# Mutations in a nanobody directed at a bacterial nucleotidyltransferase domain

The site on this bacterial nucleotidyltransferase domain-containing protein posed a mixed chemical problem. Its helices, strands and loops placed nonpolar side chains beside charged ones and exposed backbone, so a binder had to cover hydrophobic surface while leaving polar groups solvated or paired. All structures and outcomes described here were computed predictions, untested by experiment.

Target sequence: MMSIDFKISENQVKDSLKHIIPQIVAEISPQKIILFGSAARNDSEKFNDIDLLIIVKDGVHRRQTAQHLYKTIRSGAVPIDFVVATETDIDLYRTVKGYVYFKALKEGVTLYEA

Starting nanobody: DVQLQASGGGSVQAGGSLRLSCVASQNIDGFMLPGWYRQVPGSQRERVALIVGDSLKYAGSVEGRFTISRDNAKNSIYLQMNNLKPEDSAVYYCRASDLREYWGQGTQVTVSS

Residues are numbered sequentially along each chain, not by an antibody scheme, and mutations always refer to the binder. In the starting model, the binder's CDR1 and CDR2 loops lay around target Ile21 and Tyr112, while CDR3 reached target Lys14, Asn42 and Thr110. Each variant was made from and compared with the working design, the best up to that point.

1. Carrying Ser97Lys/Asp98Asn, the binder was predicted to bind far worse than the starting design. Binder Ser97 had grazed target Leu111, and Asp98 had formed a salt bridge with target Lys14. No reliable pose emerged. Removing an acid and adding a base near that lysine may have been unfavorable, but the two effects were not separated here.

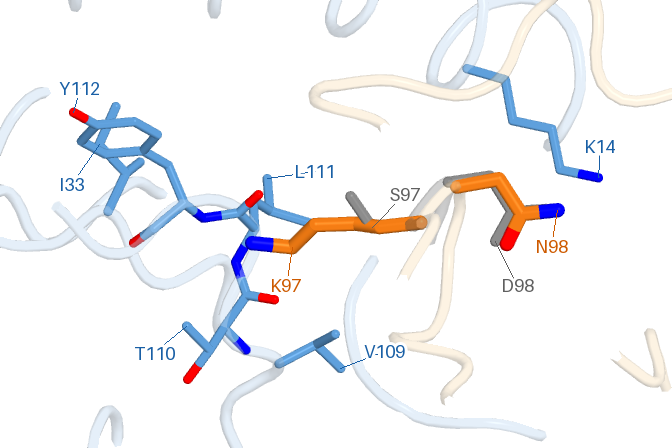
Ser97Lys/Asp98Asn overlaid on the earlier pose, with old side chains gray, new ones orange, and target residues including Lys14 and Leu111 blue. Each close-up shows one of several predicted models, with close polar atoms joined by dashes; the text counts only contacts that most of the models share.

2. For Leu33Val/Leu99Gly, the prediction was worse binding. Binder Leu33 had rested against target Ile21 and Tyr112, and Leu99 against target Glu10, Val13, Lys14 and Leu35. The variant could not be placed with confidence, plausibly because both mutations removed nonpolar bulk.

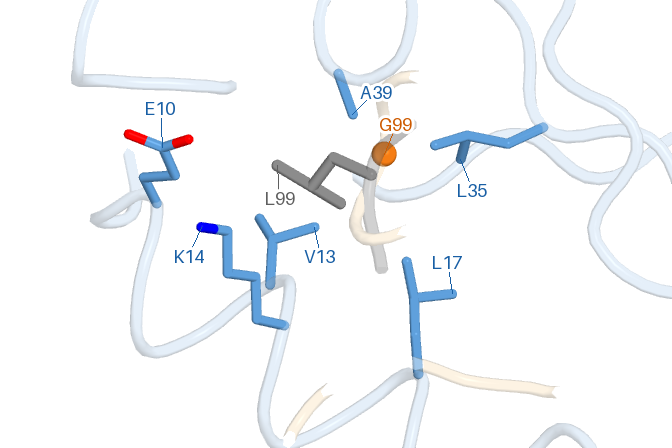
Leu99Gly with target Glu10, Val13, Lys14 and Leu35.

3. Much weaker binding was computed for Leu99Pro. The leucine's packing against the target helix bearing Val13 gave way to an uncertain pose. Proline has a shorter reach and constrains the backbone, either of which could have disturbed CDR3.

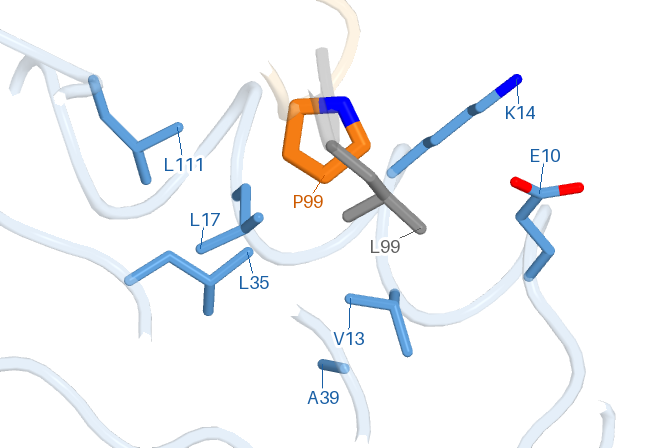
Leu99Pro overlaid on the earlier pose near target Val13, Lys14 and Leu35.

4. Gly53Trp/Arg95Tyr/Leu99Asn was likely to be strongly detrimental to binding. Binder Gly53 had just reached target Pro22, Arg95 had hydrogen-bonded to the backbone of target Thr110, and Leu99 had supplied nonpolar packing. Without a dependable pose, crowding, a lost hydrogen bond and added polarity all remained possible causes.

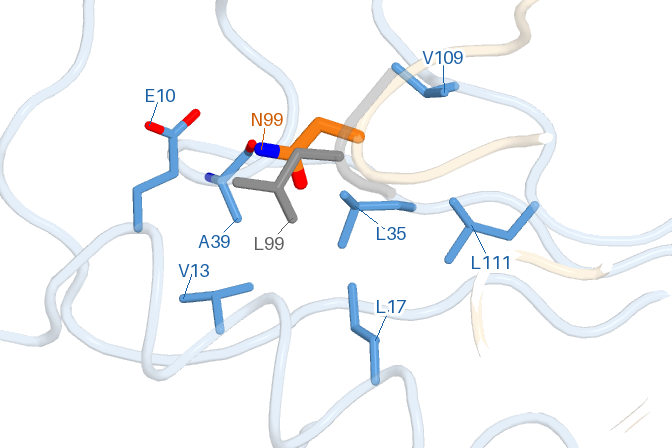
Leu99Asn overlaid on the earlier pose near target Glu10, Val13 and Leu35.

5. The Arg95Glu/Leu99Pro variant seemed, in the model, to bind less strongly than the working design. It replaced both the donor to target Thr110 and the leucine beside target Val13, and its placement was uncertain. The contacts did not explain why the loss was smaller than with Leu99Pro alone.

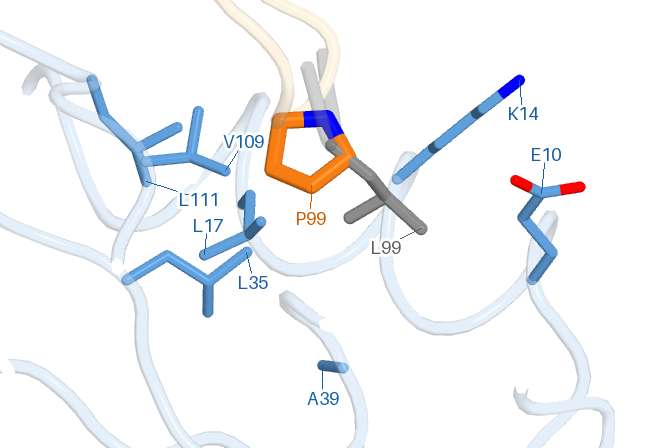
Leu99Pro overlaid on the earlier pose near target Glu10, Lys14 and Leu35.

6. With Arg100Phe, the binder was expected to bind worse. The arginine had hydrogen-bonded to target Asn42 and the backbone of target Ala40 and Arg41. No trustworthy pose was obtained, but a phenyl ring cannot donate such bonds and probably suited this polar patch less well.

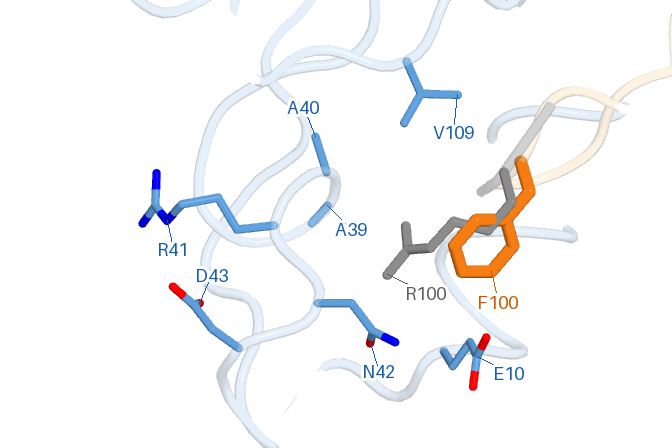
Arg100Phe with target Ala40, Arg41 and Asn42.

7. For Arg95Asp, the prediction was far worse binding. The arginine had bonded to the backbone of target Thr110, whereas the variant had no well-defined pose. Aspartate is short and negatively charged, and presumably could not stand in for a long hydrogen-bond donor.

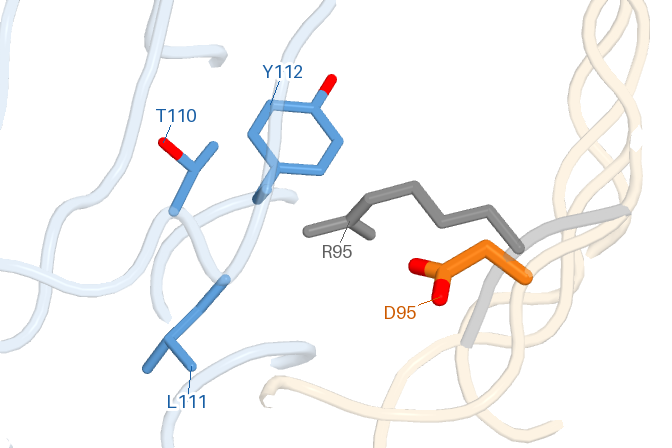
Arg95Asp overlaid on the earlier pose near target Thr110, Leu111 and Tyr112.

8. Weaker binding was computed for Glu101Pro. The glutamate had only brushed target Val109 and Thr110, yet the variant could not be positioned reliably. Such light contact explained little, and proline may instead have altered the loop's shape.

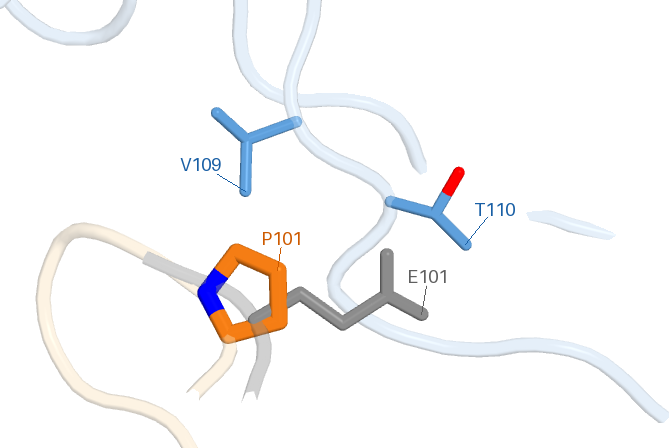
Glu101Pro with target Val109 and Thr110.

9. Met32Leu was likely to benefit binding, and the variant replaced the start as the working design. Methionine had lain against target Leu17, Ile21 and Leu111, and leucine exchanged the Ile21 contact for one with target Lys18. Its branched, less flexible side chain may have fitted this largely nonpolar surface at a lower entropic cost.

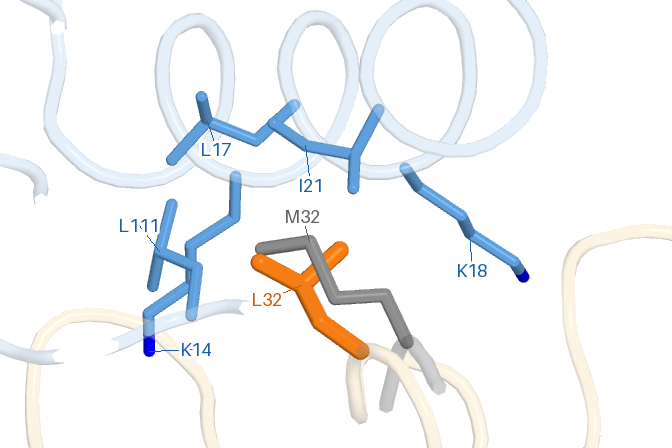
Met32Leu with target Leu17, Lys18, Ile21 and Leu111.

10. The Asp29Glu variant seemed, as modelled, to bind about as strongly as the working design and was not kept. A backbone hydrogen bond to target Lys18 persisted while the salt bridge to it disappeared, suggesting that this bridge contributed little.

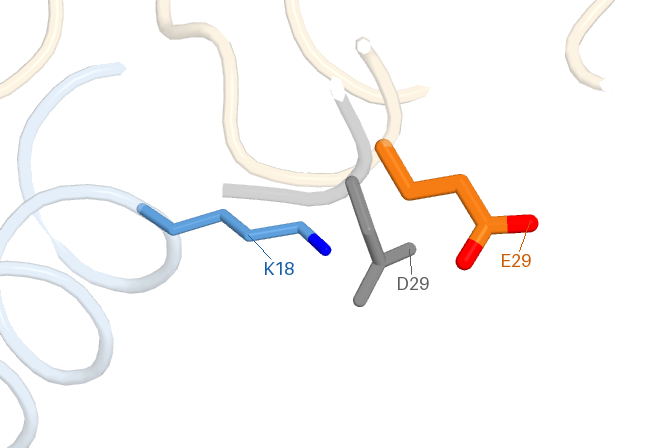
Asp29Glu with target Lys18.

11. Carrying Asp98Asn alone, the binder was predicted to bind worse. Asparagine still lay against target Lys14 but lost the salt bridge. Because the two side chains are nearly the same size, the result pointed to the value of the charge itself.

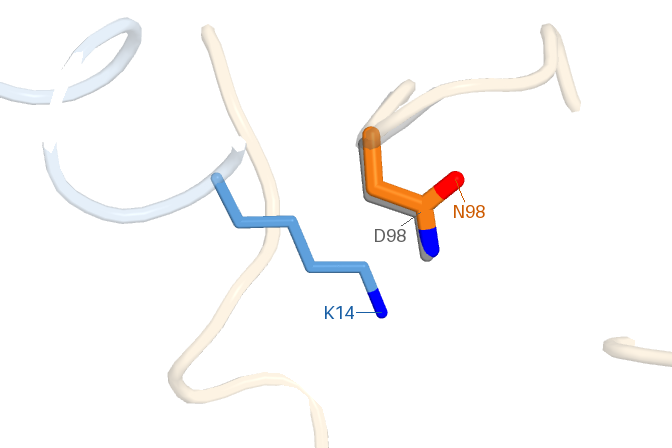
Asp98Asn with target Lys14.

12. For Leu50Tyr/Gly53Phe/Arg100Asp, the prediction was far worse binding. Binder Leu50 had contacted target Tyr112, Gly53 had skimmed target Pro22, and Arg100 by now only grazed target Asn42 and Val109. No credible pose resulted, so the effects of aromatic bulk and charge reversal could not be distinguished.

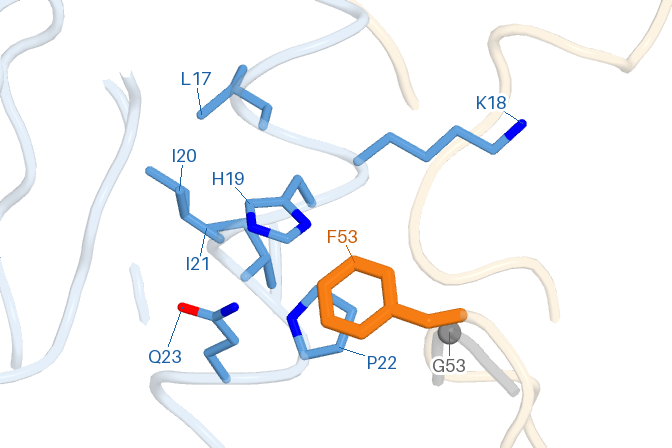
Gly53Phe overlaid on the earlier pose near target Lys18, Ile21 and Pro22.

13. Much weaker binding was computed for Asp29Pro/Leu99Gln. Binder Asp29 had made a backbone hydrogen bond and a salt bridge with target Lys18, while Leu99 had met target Glu10, Val13, Lys14 and Phe47. The new pose was unresolved. Proline may have distorted CDR1, and glutamine may have been too polar for the leucine's place.

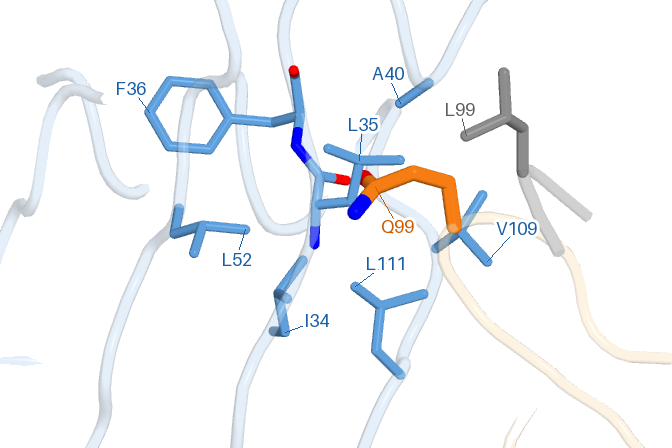
Leu99Gln overlaid on the earlier pose near target Leu35, Val109 and Leu111.

14. Gly30Asp was likely to be beneficial for binding and was carried forward. Glycine had made no persistent contact, and aspartate lightly touched target Lys18, while binder Glu101 gained packing against target Thr110. Attraction to the lysine or a less flexible loop could have helped, though the sparse contacts established neither.

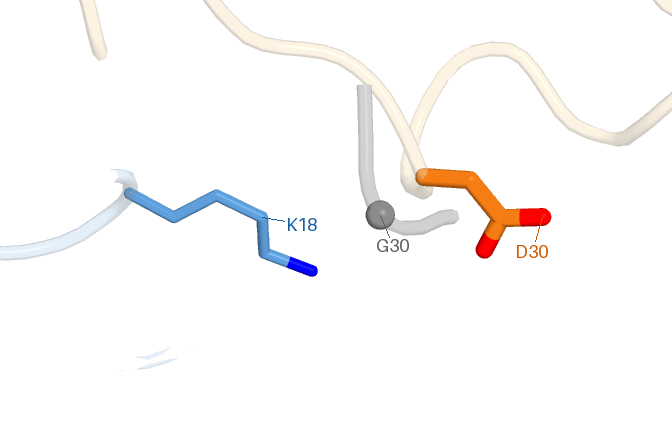
Gly30Asp with target Lys18.

15. The Leu33Ile/Arg100Leu variant appeared in the prediction to bind about as strongly as the working design and was set aside. Binder Ile33 kept target Ile21 but lost Tyr112, which binder Val52 picked up. Packing of binder Leu99 on target Leu35 and binder Glu101 on target Thr110 was also lost. Leu100, like the arginine, only brushed target Asn42 and Val109, which may explain the tolerance in this background.

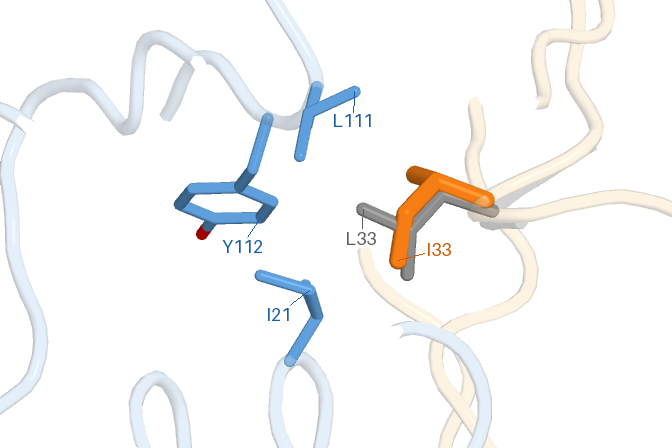
Leu33Ile with target Ile21, Leu111 and Tyr112.

16. Carrying Asp29Glu/Val52Phe/Ser97Asn, the binder was predicted to bind better, and all three mutations were kept. Phe52 retained valine's contacts with target Pro22 and Val25 and added Ile21 and Tyr112. Glu29 lost the backbone bond to target Lys18, and Asn97, like serine, only skimmed the target strand around Thr110. Binder Asp30 gained a salt bridge to target Lys18, and binder Arg47 a bond to the backbone of target Ala114. Binder Leu33 shifted from target Ile21 to Leu111, while binder Leu50 and Glu101 lost their packing on target Tyr112 and Thr110. Wider nonpolar coverage by the ring was a plausible cause, but no variant isolated it.

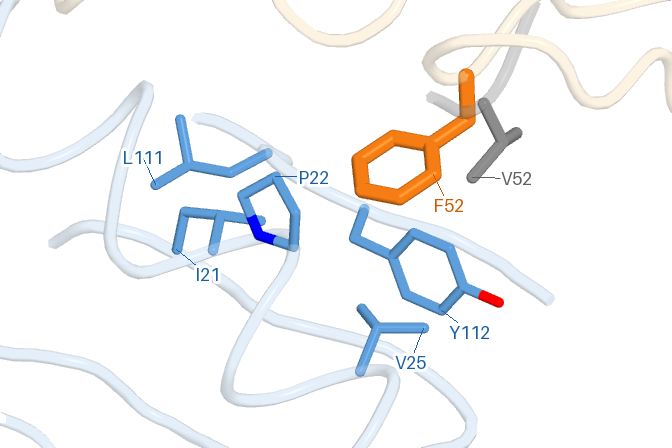
Val52Phe with target Ile21, Pro22, Val25 and Tyr112, the old binder overlaid on the new pose.

17. For Glu29Asp/Leu33Met, the prediction was better binding, and this variant became the working design. The restored Asp29 regained its backbone bond to target Lys18, although binder Asp30 lost its salt bridge. Met33 lay along target Tyr112 and Glu113, where leucine had met Leu111 and Tyr112. Binder Leu32 added target Ile21, and binder Asn97 now hydrogen-bonded to the backbone of target Thr110 and Leu111. The pair may have seated the binder better along that strand, but neither mutation could be credited alone.

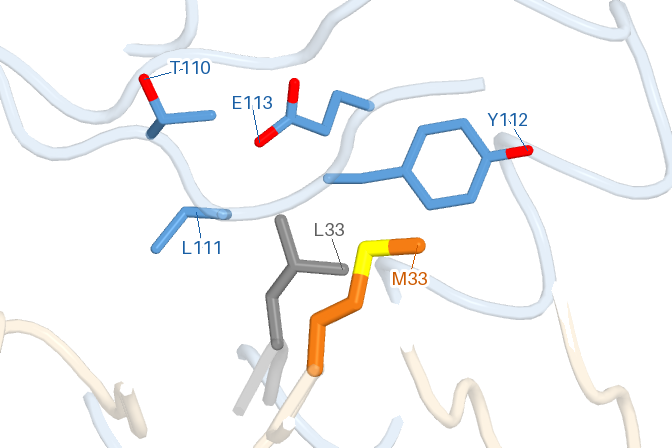
Leu33Met with target Leu111, Tyr112 and Glu113.

18. Much weaker binding was computed for Leu99Gln alone. Leucine had packed against target Glu10, Val13 and Lys14, and the variant yielded no convincing pose. A polar amide was probably a poor match for the valine and the aliphatic stems of its charged neighbors.

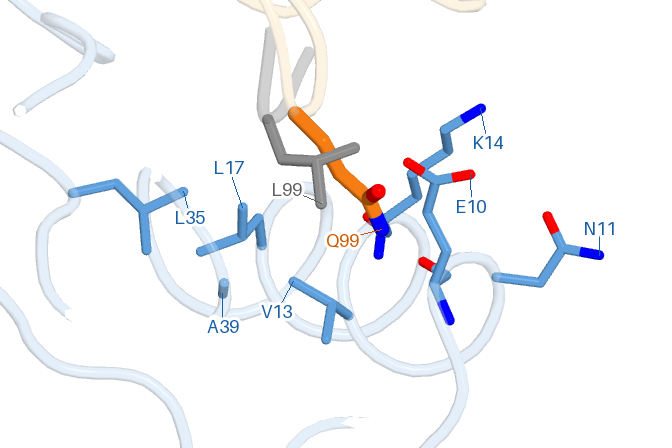
Leu99Gln overlaid on the earlier pose near target Glu10, Val13 and Lys14.

19. Arg95Gly was likely to be detrimental to binding. The hydrogen bond to the backbone of target Thr110 vanished, and glycine made no lasting contact. Since no acid was introduced, the loss suggested that the arginine itself was useful, although added flexibility may also have mattered.

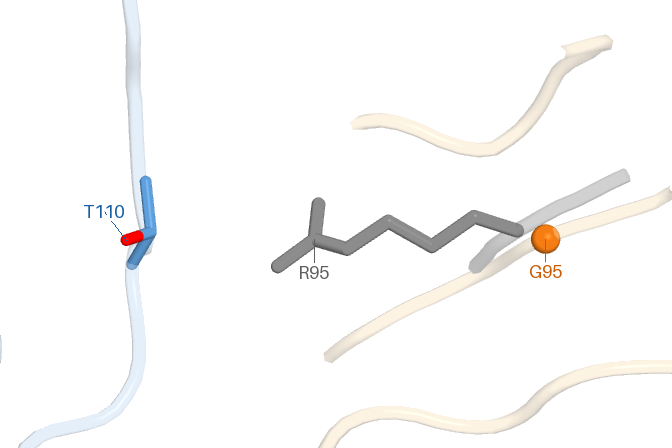
Arg95Gly with target Thr110.

The best design was variant 17, which differed from the start by Gly30Asp/Met32Leu/Leu33Met/Val52Phe/Ser97Asn. It was predicted to bind far better than the starting nanobody, with a confidently modelled interface.

Final sequence: DVQLQASGGGSVQAGGSLRLSCVASQNIDDFLMPGWYRQVPGSQRERVALIFGDSLKYAGSVEGRFTISRDNAKNSIYLQMNNLKPEDSAVYYCRANDLREYWGQGTQVTVSS

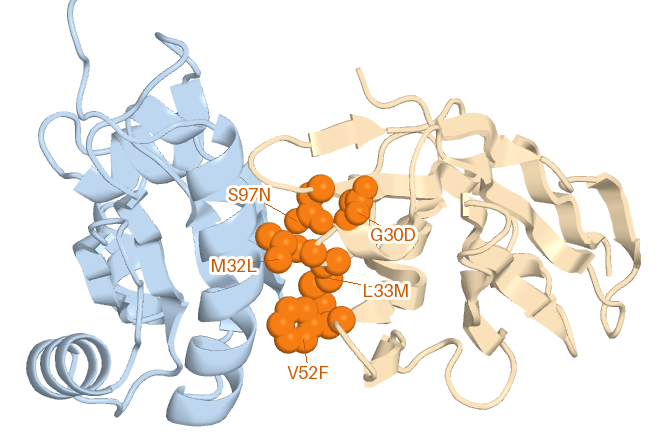
The final complex, with the target pale blue, the binder pale orange and side chains that differ from the start as orange spheres.

The predictions favored a nonpolar center with polar contacts around it. Binder Leu32 covered target Leu17, Lys18, Ile21 and Leu111, and binder Leu99 sat against target Glu10, Val13 and Lys14. Aromatic Phe52 and flexible Met33 in the binder, each adopted alongside other mutations, extended the packing around target Tyr112.

At the margins, the models favored an acid at binder position 98 for target Lys14, and donors at 95 and 97, arginine and asparagine, for the backbone of target Thr110 and Leu111, although Asn97 was never tested alone. Aspartates at binder 29 and 30 suited the surroundings of target Lys18. Binder Tyr37, Arg47, Leu50 and Lys57 engaged the target's last three residues. Binder Arg100 ended up bonded to target Glu10, Ala39, Ala40 and Asn42, though leucine had been tolerated there when its contacts were light.

The predictions disfavored every variant that replaced binder Leu99 or Arg95, neutralized Asp98 or put proline into CDR3. Phenylalanine at binder 100 also fared poorly, as did aspartate there and aromatics at 53, although these last changes were seen only in combinations.